This site, on a tautomerase enzyme from Oxalobacteraceae, asks a binder to handle two kinds of chemistry at once. A helix offers hydrophobic and aromatic side chains, while a nearby loop and the helix that follows it offer backbone groups, hydroxyls and charges of both signs. Every structure and binding effect described here comes from computation, and none from experiment.

Target sequence: MPGIMLKISGRETHDQTVSFADELTSLACSVLNKEASQTMVIIQFVPHEQWFIGRRSLAELGKNSFRLEVTITDETNTKSQKAQFHRDAFELLSRMLGNVHPHSNVHIIDCRATAYGYGGITQEYRYQRAIYAEVKAVAERKVQS

Starting binder, a 74-residue minibinder: GFDLPEFLRKLIAMGSAGLQLLKLMIKIAADPNITREEAYKEFDKFIDEFEIEDERKRQQLKDIFDMFADADFN

Backbone model:
């Protein structure tokens, strides 16, 4: 359900693209408690000559960089989970890419549940259905105990 | 007694925050040793951690939690 957009400085390789998609999906699952099957990852490579920090290109700086955007439904992750995600995502991407400019950044985008969705259905509708299903499951367990 | 249809209507209206609150209430209900005071501390922590800053929404969630607490601890 999270939408992940990663921009990476450099040239595309198939193996690197697969590795980034796998690792980011795993991170969203382990830190943000998201479902792997509902995680979308889009990866774009941008030449160093087209990427500027402080008015200098990454080519001039001799550095790599990344821009990670993660879109989630608001009120589904705690501020503690988000803080952990910022740390772990920066560490992961710095390790995978190497020689990373310190201004490489992560942006967690909290969307209103009415403004975010997939398959033509809002997250608000999906969470309302989830509440109903969970209450029924709890009621059935109490009856059986 | 407990008005489950009204409780459910209020909870569903909270959307994503309603689901998170439901999970908290299930956790509290499953803990035989938790006190009412400890439960309300967990509620306050929930409000803070999920960054629910709108006063109206905070009160609506508290009203739901009050219904739960009255049923669970009384």
């Amino acid at each position: 359900m999270p939408g992940i957009m990663l921009k990476i400085s450099g040239r595309e390789t198939h193996d690197q693209t697969v590795s980034f998609a796998d690792e980011l999906t795993s991170l969203a699952c382990s830190v943000l408690n998201k479902e792997a099957s509902q995680t979308m990852v889009i990866i774009q490579f941008v030449p160093h000559e087209q990427w500027f920090i402080g008015r200098r290109s990454l080519a001039e700086l001799g550095k790599n960089s990344f821009r990670l955007e993660v879109t989630i439904t608001d009120e589904t992750n705690t501020k503690s989970q988000k803080a952990q995600f910022h740390r772990d995502a920066f560490e992961l991407l710095s390790r995978m890419l190497g020689n990373v400019h310190p201004h490489s950044n992560v942006h967690i985008i909290d969307c209103r549940a009415t403004a975010y969705g997939y398959g033509g259905i809002t997250q608000e509708y999906r969470y309302q259905r989830a509440i109903y299903a969970e209450v029924k499951a709890v009621a059935e367990r109490k009856v059986q105990s | 007694g407990f008005d489950l249809p009204e409780f459910l209507r209020k909870l569903i209206a909270m959307g994503s925050a309603g689901l998170q609150l439901l999970k908290l209430m299930i956790k509290i209900a499953a803990d035989p040793n938790i006190t009412r005071e400890e439960a309300y501390k967990e509620f306050d922590k929930f409000i803070d951690e999920f960054e629910i800053e709108d006063e109206r929404k905070r009160q609506q969630l508290k009203d739901i939690f009050d219904m739960f607490a009255d049923a669970d601890f009384n």

The binder's first two helices lie against the target helix carrying Y127, I131 and V135. The start of its second helix, along with its third and fourth, meets the target stretch from D74 to K82. Substitutions are always in the binder, and each variant is compared with the baseline, the best design up to that point.

The first variant combines L8W, D48Q and F50S. Binder L8 rests on target Y132 and V135, D48 forms a salt bridge with target K79, and F50 covers the target loop from E75 to T78. The predicted annotation for this set is strongly affinity-reducing. The model cannot place the variant reliably, so its contacts are unknown. Added bulk, a lost charge and a lost aromatic ring could each contribute.

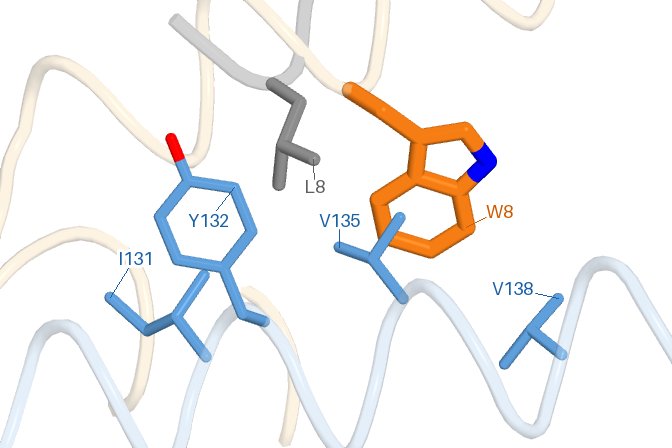
L8W beside target I131, Y132, V135 and V138, with the old side chain in gray, the new one in orange and target residues in blue. These views use one predicted model apiece and draw its polar contacts as dashes; the description keeps to bonds found in a majority of the models.

Next come Q20M, K45N and F50Y. Binder Q20 only grazes target E75 and T76, K45 has no lasting contact with the target, and F50 lies along the loop. After these substitutions, the binder is predicted to bind tighter, and all three enter the baseline. Y50 covers the same loop residues, M20 still only grazes the target, and N45 stays clear of it. These contacts do not explain the gain.

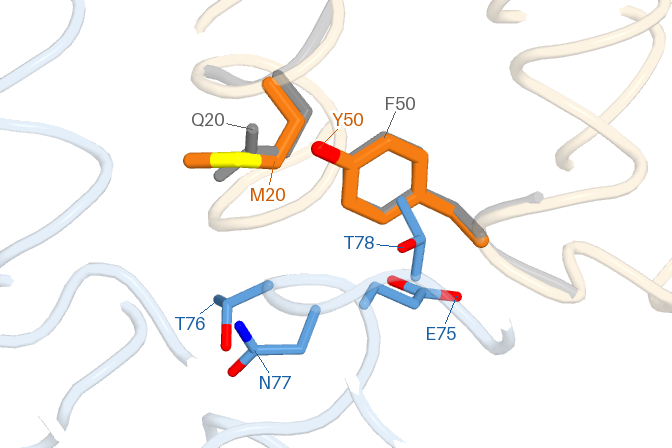
F50Y and Q20M beside target E75, T76, N77 and T78.

L8M, E49A and K57Y are made together. Binder L8 touches target Y132 and V135, and K57 pairs with target E75. Binder E49 lies against target T78 and K79, hydrogen-bonding to the K79 backbone and to both the backbone and side chain of S80. Basically, the set pushes predicted binding far downward. A49 keeps the backbone bond to K79 but loses the bonds to S80, Y57 offers E75 a hydrogen bond in place of a salt bridge, and M8 no longer reaches Y132. Binder I52 also loses its contact with E75. The polar losses are plausible causes, though none is isolated.

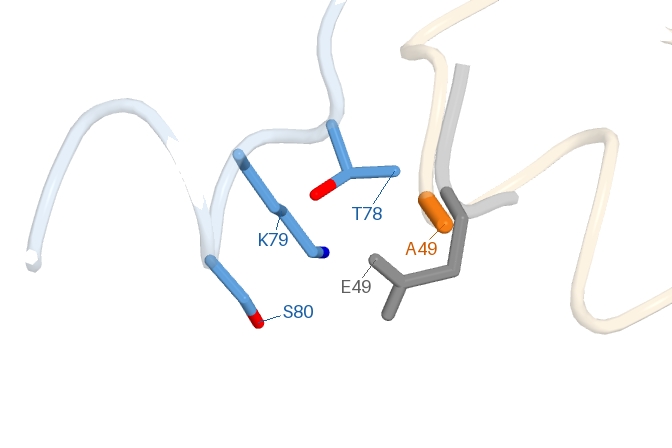
E49A beside target T78, K79 and S80.

L22A shortens a leucine in the binder's second helix that sits against target I131, E134 and V135. The computed annotation is affinity-reducing. A22 makes no consistent contact, and a new salt bridge from binder K23 to target E134 does not make up the difference. The position probably needs enough hydrocarbon to reach the target helix.

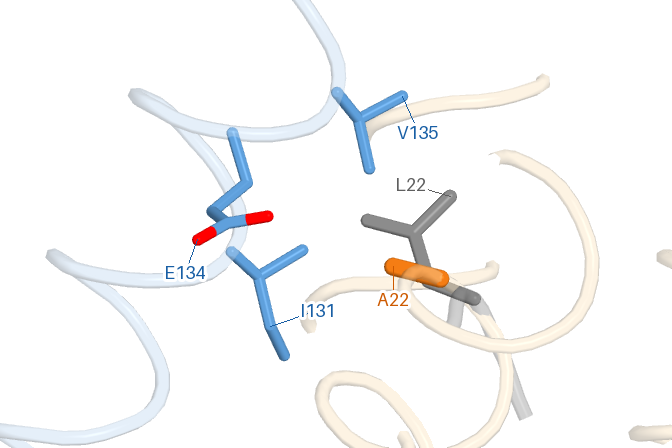
L22A beside target I131, E134 and V135.

Another variant carries L11S, D48M and I52M. Binder L11 contacts target I131, D48 pairs with target K79, and I52 leans on target E75. With these in place, the binder is expected to bind much more loosely. M52 keeps its contact, but S11 hardly reaches I131 and M48 only brushes K79. Neighboring contacts shift too, with binder L22 leaving I131 and A17 leaving E75. Lost hydrophobic cover and the missing salt bridge may both matter.

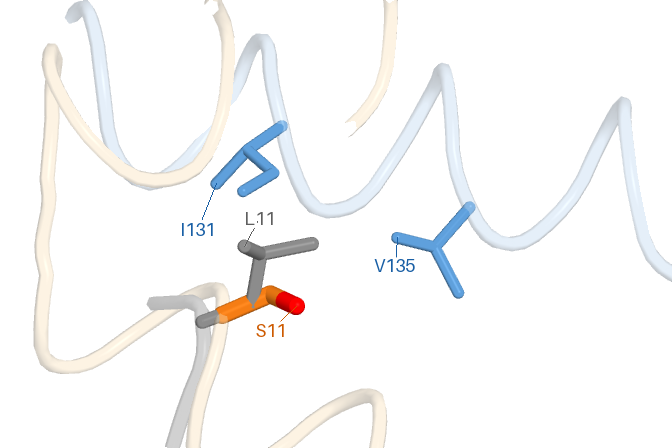
L11S beside target I131 and V135.

L11K changes only the binder leucine that meets target I131. It drives modelled binding sharply downward. K11 still touches I131, but binder I12 no longer does, while binder L4 picks up target V135 and A139. The likely reason is that a charged group is costly beside this hydrophobic patch and unsettles the first helix.

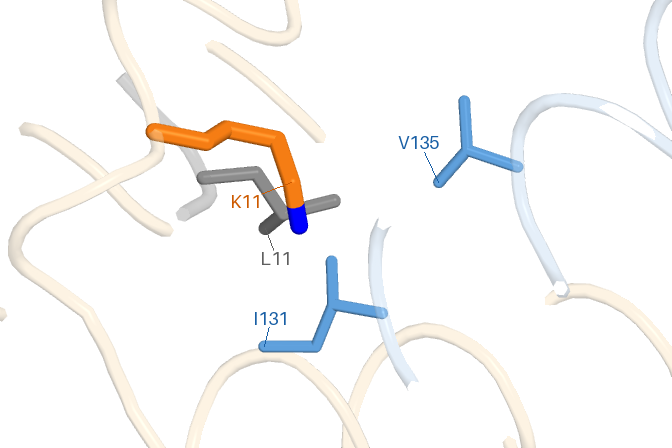
L11K beside target I131 and V135.

Y50F removes the hydroxyl from the binder ring lying along target E75 to T78. The predicted annotation is affinity-neutral, and the baseline keeps Y50. F50 covers the same residues, although binder I26 loses touch with target V138. The hydroxyl appears dispensable, which suggests that the earlier gain owes more to Q20M, K45N or both.

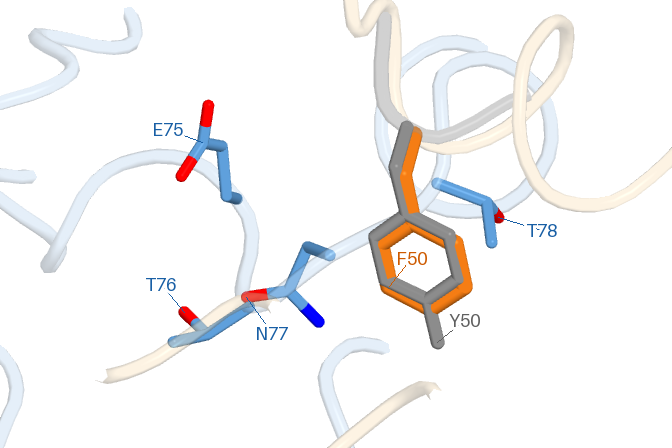
Y50F beside target E75, T76, N77 and T78.

E51K reverses a charge in the loop after the binder's third helix. Binder E51 lies against target K79 and forms a salt bridge with K82, while sitting near the like charge of target D110. After E51K, the binder is predicted to bind far more loosely. K51 still touches K79, but the salt bridge is gone, as is binder L22's contact with target I131. A positive charge beside the target's lysines probably costs more than relief from D110 returns.

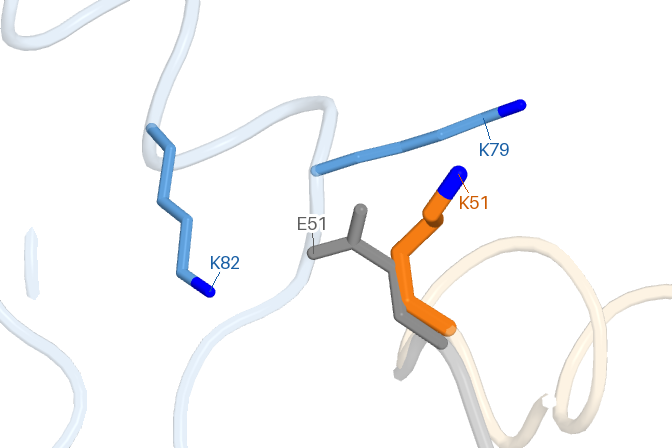
E51K beside target K79 and K82.

L11R, S16N and E49M form the next variant. Binder L11 meets target I131, S16 hydrogen-bonds to the target D74 backbone and touches Y127, and E49 holds target T78 to S80. Together they push computed binding steeply downward, and no dependable complex emerges. Arginine may repeat the trouble with lysine at position 11, and methionine cannot reproduce glutamate's hydrogen bonds, but the individual effects are unknown.

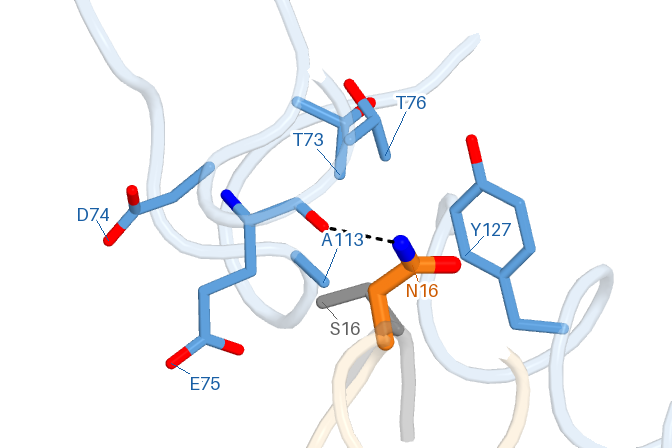
S16N beside target T73 to T76, A113 and Y127.

I12L, L22N and Y50E span both parts of the site. Binder I12 contacts target Q128 and I131, L22 contacts target I131, E134 and V135, and Y50 covers the target loop. The modelled annotation is strongly affinity-reducing, with the binder's placement left uncertain. Asparagine is a short, polar replacement at a hydrophobic contact, and glutamate would trade a ring for a negative charge near target E75. The conservative I12L cannot be judged in this company.

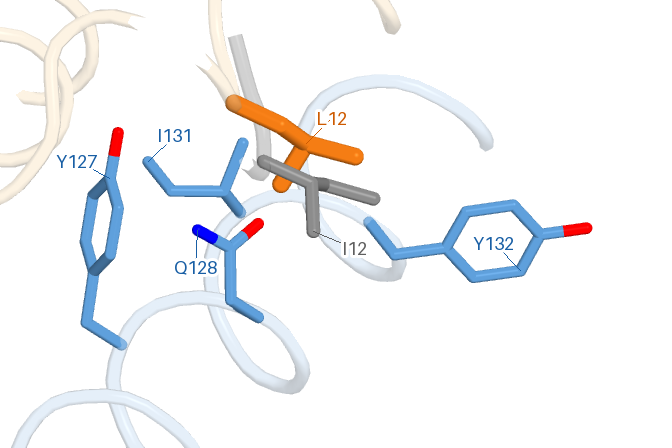
I12L beside target Y127, Q128, I131 and Y132.

L19V trims a second-helix leucine that spans target Y127, A130 and I131. After this substitution, the binder is expected to bind more loosely. V19 keeps Y127 and I131 but loses A130, and binder I26 slips off target V138. Valine is probably too short to fill the space, and its branching close to the backbone also suits a helix less well.

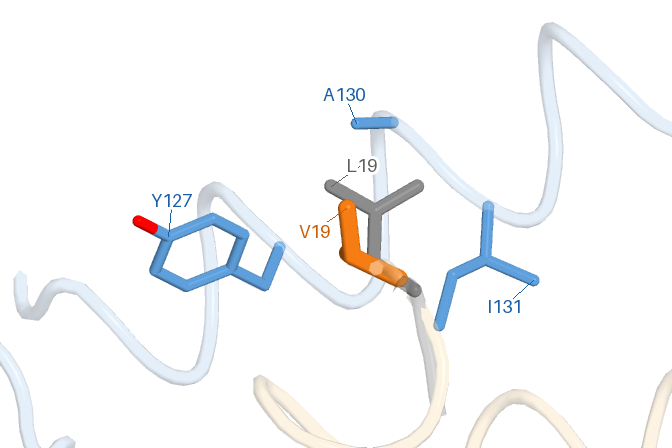
L19V beside target Y127, A130 and I131.

K57Q neutralizes the lysine in the binder's fourth helix that lies against target E75 and forms a salt bridge with it. Basically, it moves predicted binding downward. Q57 hydrogen-bonds to E75, and binder S16 gains a hydrogen bond to the same residue. Neutral partners apparently do not replace the charge pairing and contact that lysine provides.

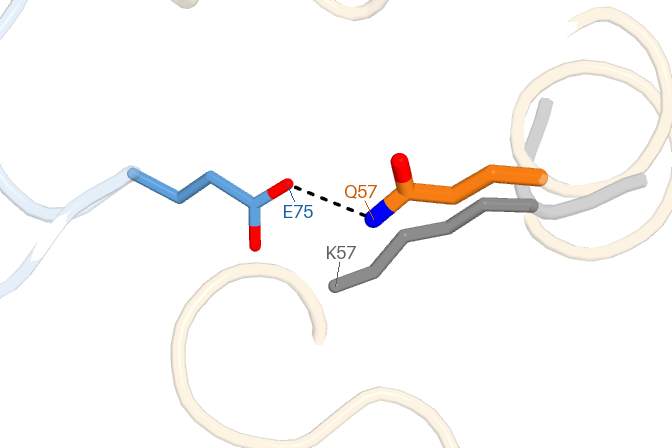
K57Q beside target E75.

L8Q puts a polar side chain where the binder's leucine touches target Y132 and V135. The computed annotation is affinity-neutral, so L8 stays. Q8 keeps V135 and gives up Y132, which suggests that the Y132 contact is worth little. M8 loses that same contact, so the earlier drop with L8M more likely comes from E49A or K57Y.

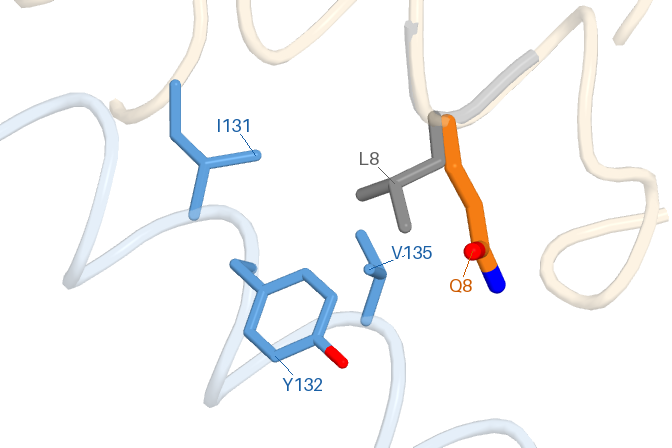
L8Q beside target I131, Y132 and V135.

G15A adds a methyl group in the loop between the binder's first two helices, where glycine only skims target Y127, Q128 and I131. After G15A, the binder is predicted to bind tighter, and the substitution joins the baseline. A15 reaches target E124, though binder L22 loses I131. The methyl may fill a small gap, and alanine may also restrain a flexible turn.

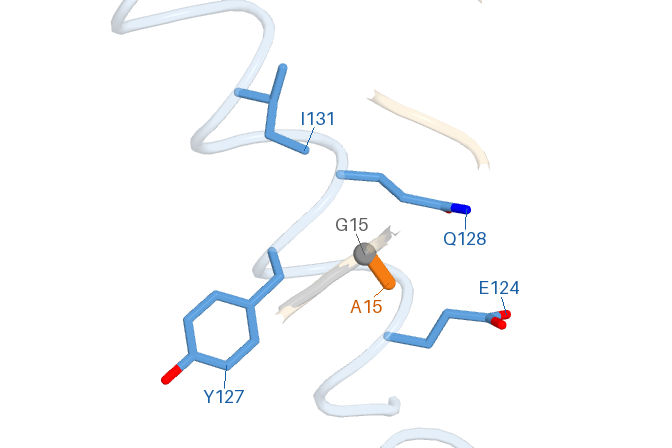
G15A beside target E124, Y127, Q128 and I131.

S16P alters the start of the binder's second helix, where serine hydrogen-bonds to the target D74 backbone and touches Y127. It pushes modelled binding upward and is carried forward. P16 gives up that hydrogen bond but nestles against target E75, T76, A113 and Y127. Binder A17 gains a backbone hydrogen bond to E75, and A15 shifts from target E124 to Y127 and Q128. Proline is well tolerated at the start of a helix, and its ring probably both fills this recess and fixes the neighboring backbone.

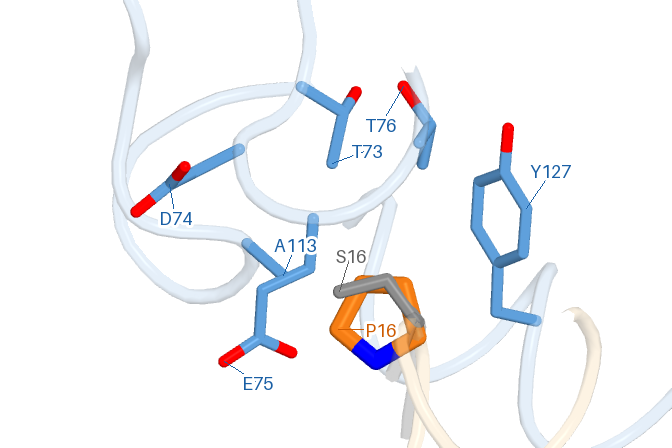
S16P beside target T73 to T76, A113 and Y127.

P16G, A17V and L22K are then combined. Binder P16 sits among target E75, T76, A113 and Y127, A17 touches E75 and bonds to it through the backbone, and L22 contacts target E134 and V135. The predicted annotation is strongly affinity-reducing, and the model finds no trustworthy arrangement. Glycine would empty the recess and loosen the turn, valine might crowd E75, and lysine would bring charge beside V135. Their shares cannot be separated.

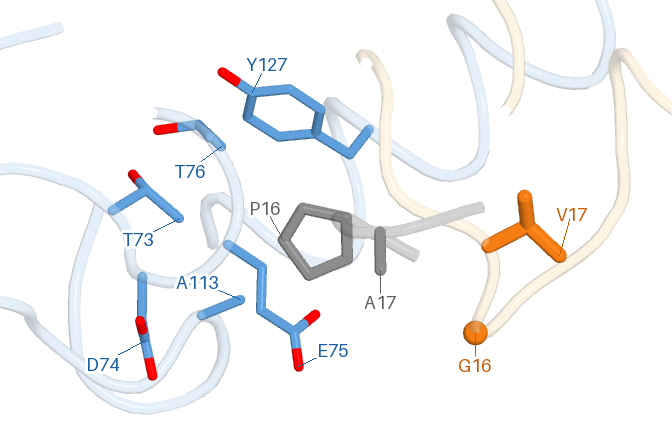
P16G and A17V beside target T73 to T76, A113 and Y127, with the variant laid onto the earlier design's pose.

The best design overall carries G15A, S16P, Q20M, K45N and F50Y. It is predicted to bind far better than the starting binder, with a confidently modelled interface in which M20 now rests against target T76 and Y127.

Final binder: GFDLPEFLRKLIAMAPAGLMLLKLMIKIAADPNITREEAYKEFDNFIDEYEIEDERKRQQLKDIFDMFADADFN

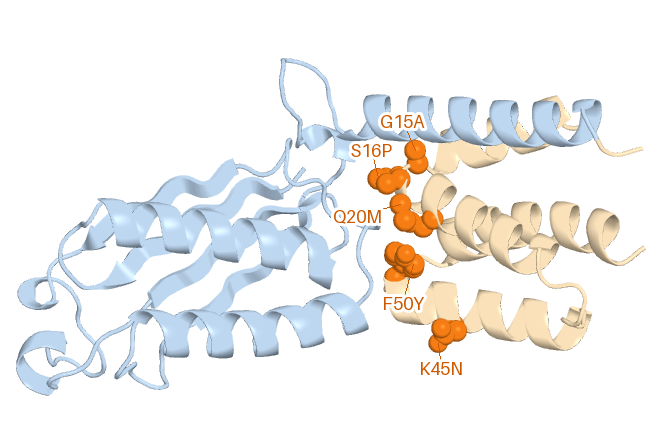
The whole final complex, with the target in pale blue, the binder in pale orange and side chains that differ from the start as orange spheres.

Against the target helix, the predictions favor leucines at binder positions 11, 19 and 22, covering the surface from Y127 to V135, while position 8 also accepts glutamine. At the binder's turn, they favor alanine at 15 and proline at 16, fitted where target Y127 meets the loop. Along that loop, phenylalanine and tyrosine serve about equally at position 50.

The favored charges complement the target's own, with binder E51 facing K82 and K57 facing E75. Binder D48 and E49, which engage target K79 and S80, also look worth keeping, although they change only in combined variants. The predictions argue against lysine at position 11, shorter side chains at 19 or 22, a positive charge at 51 and a neutral replacement for K57.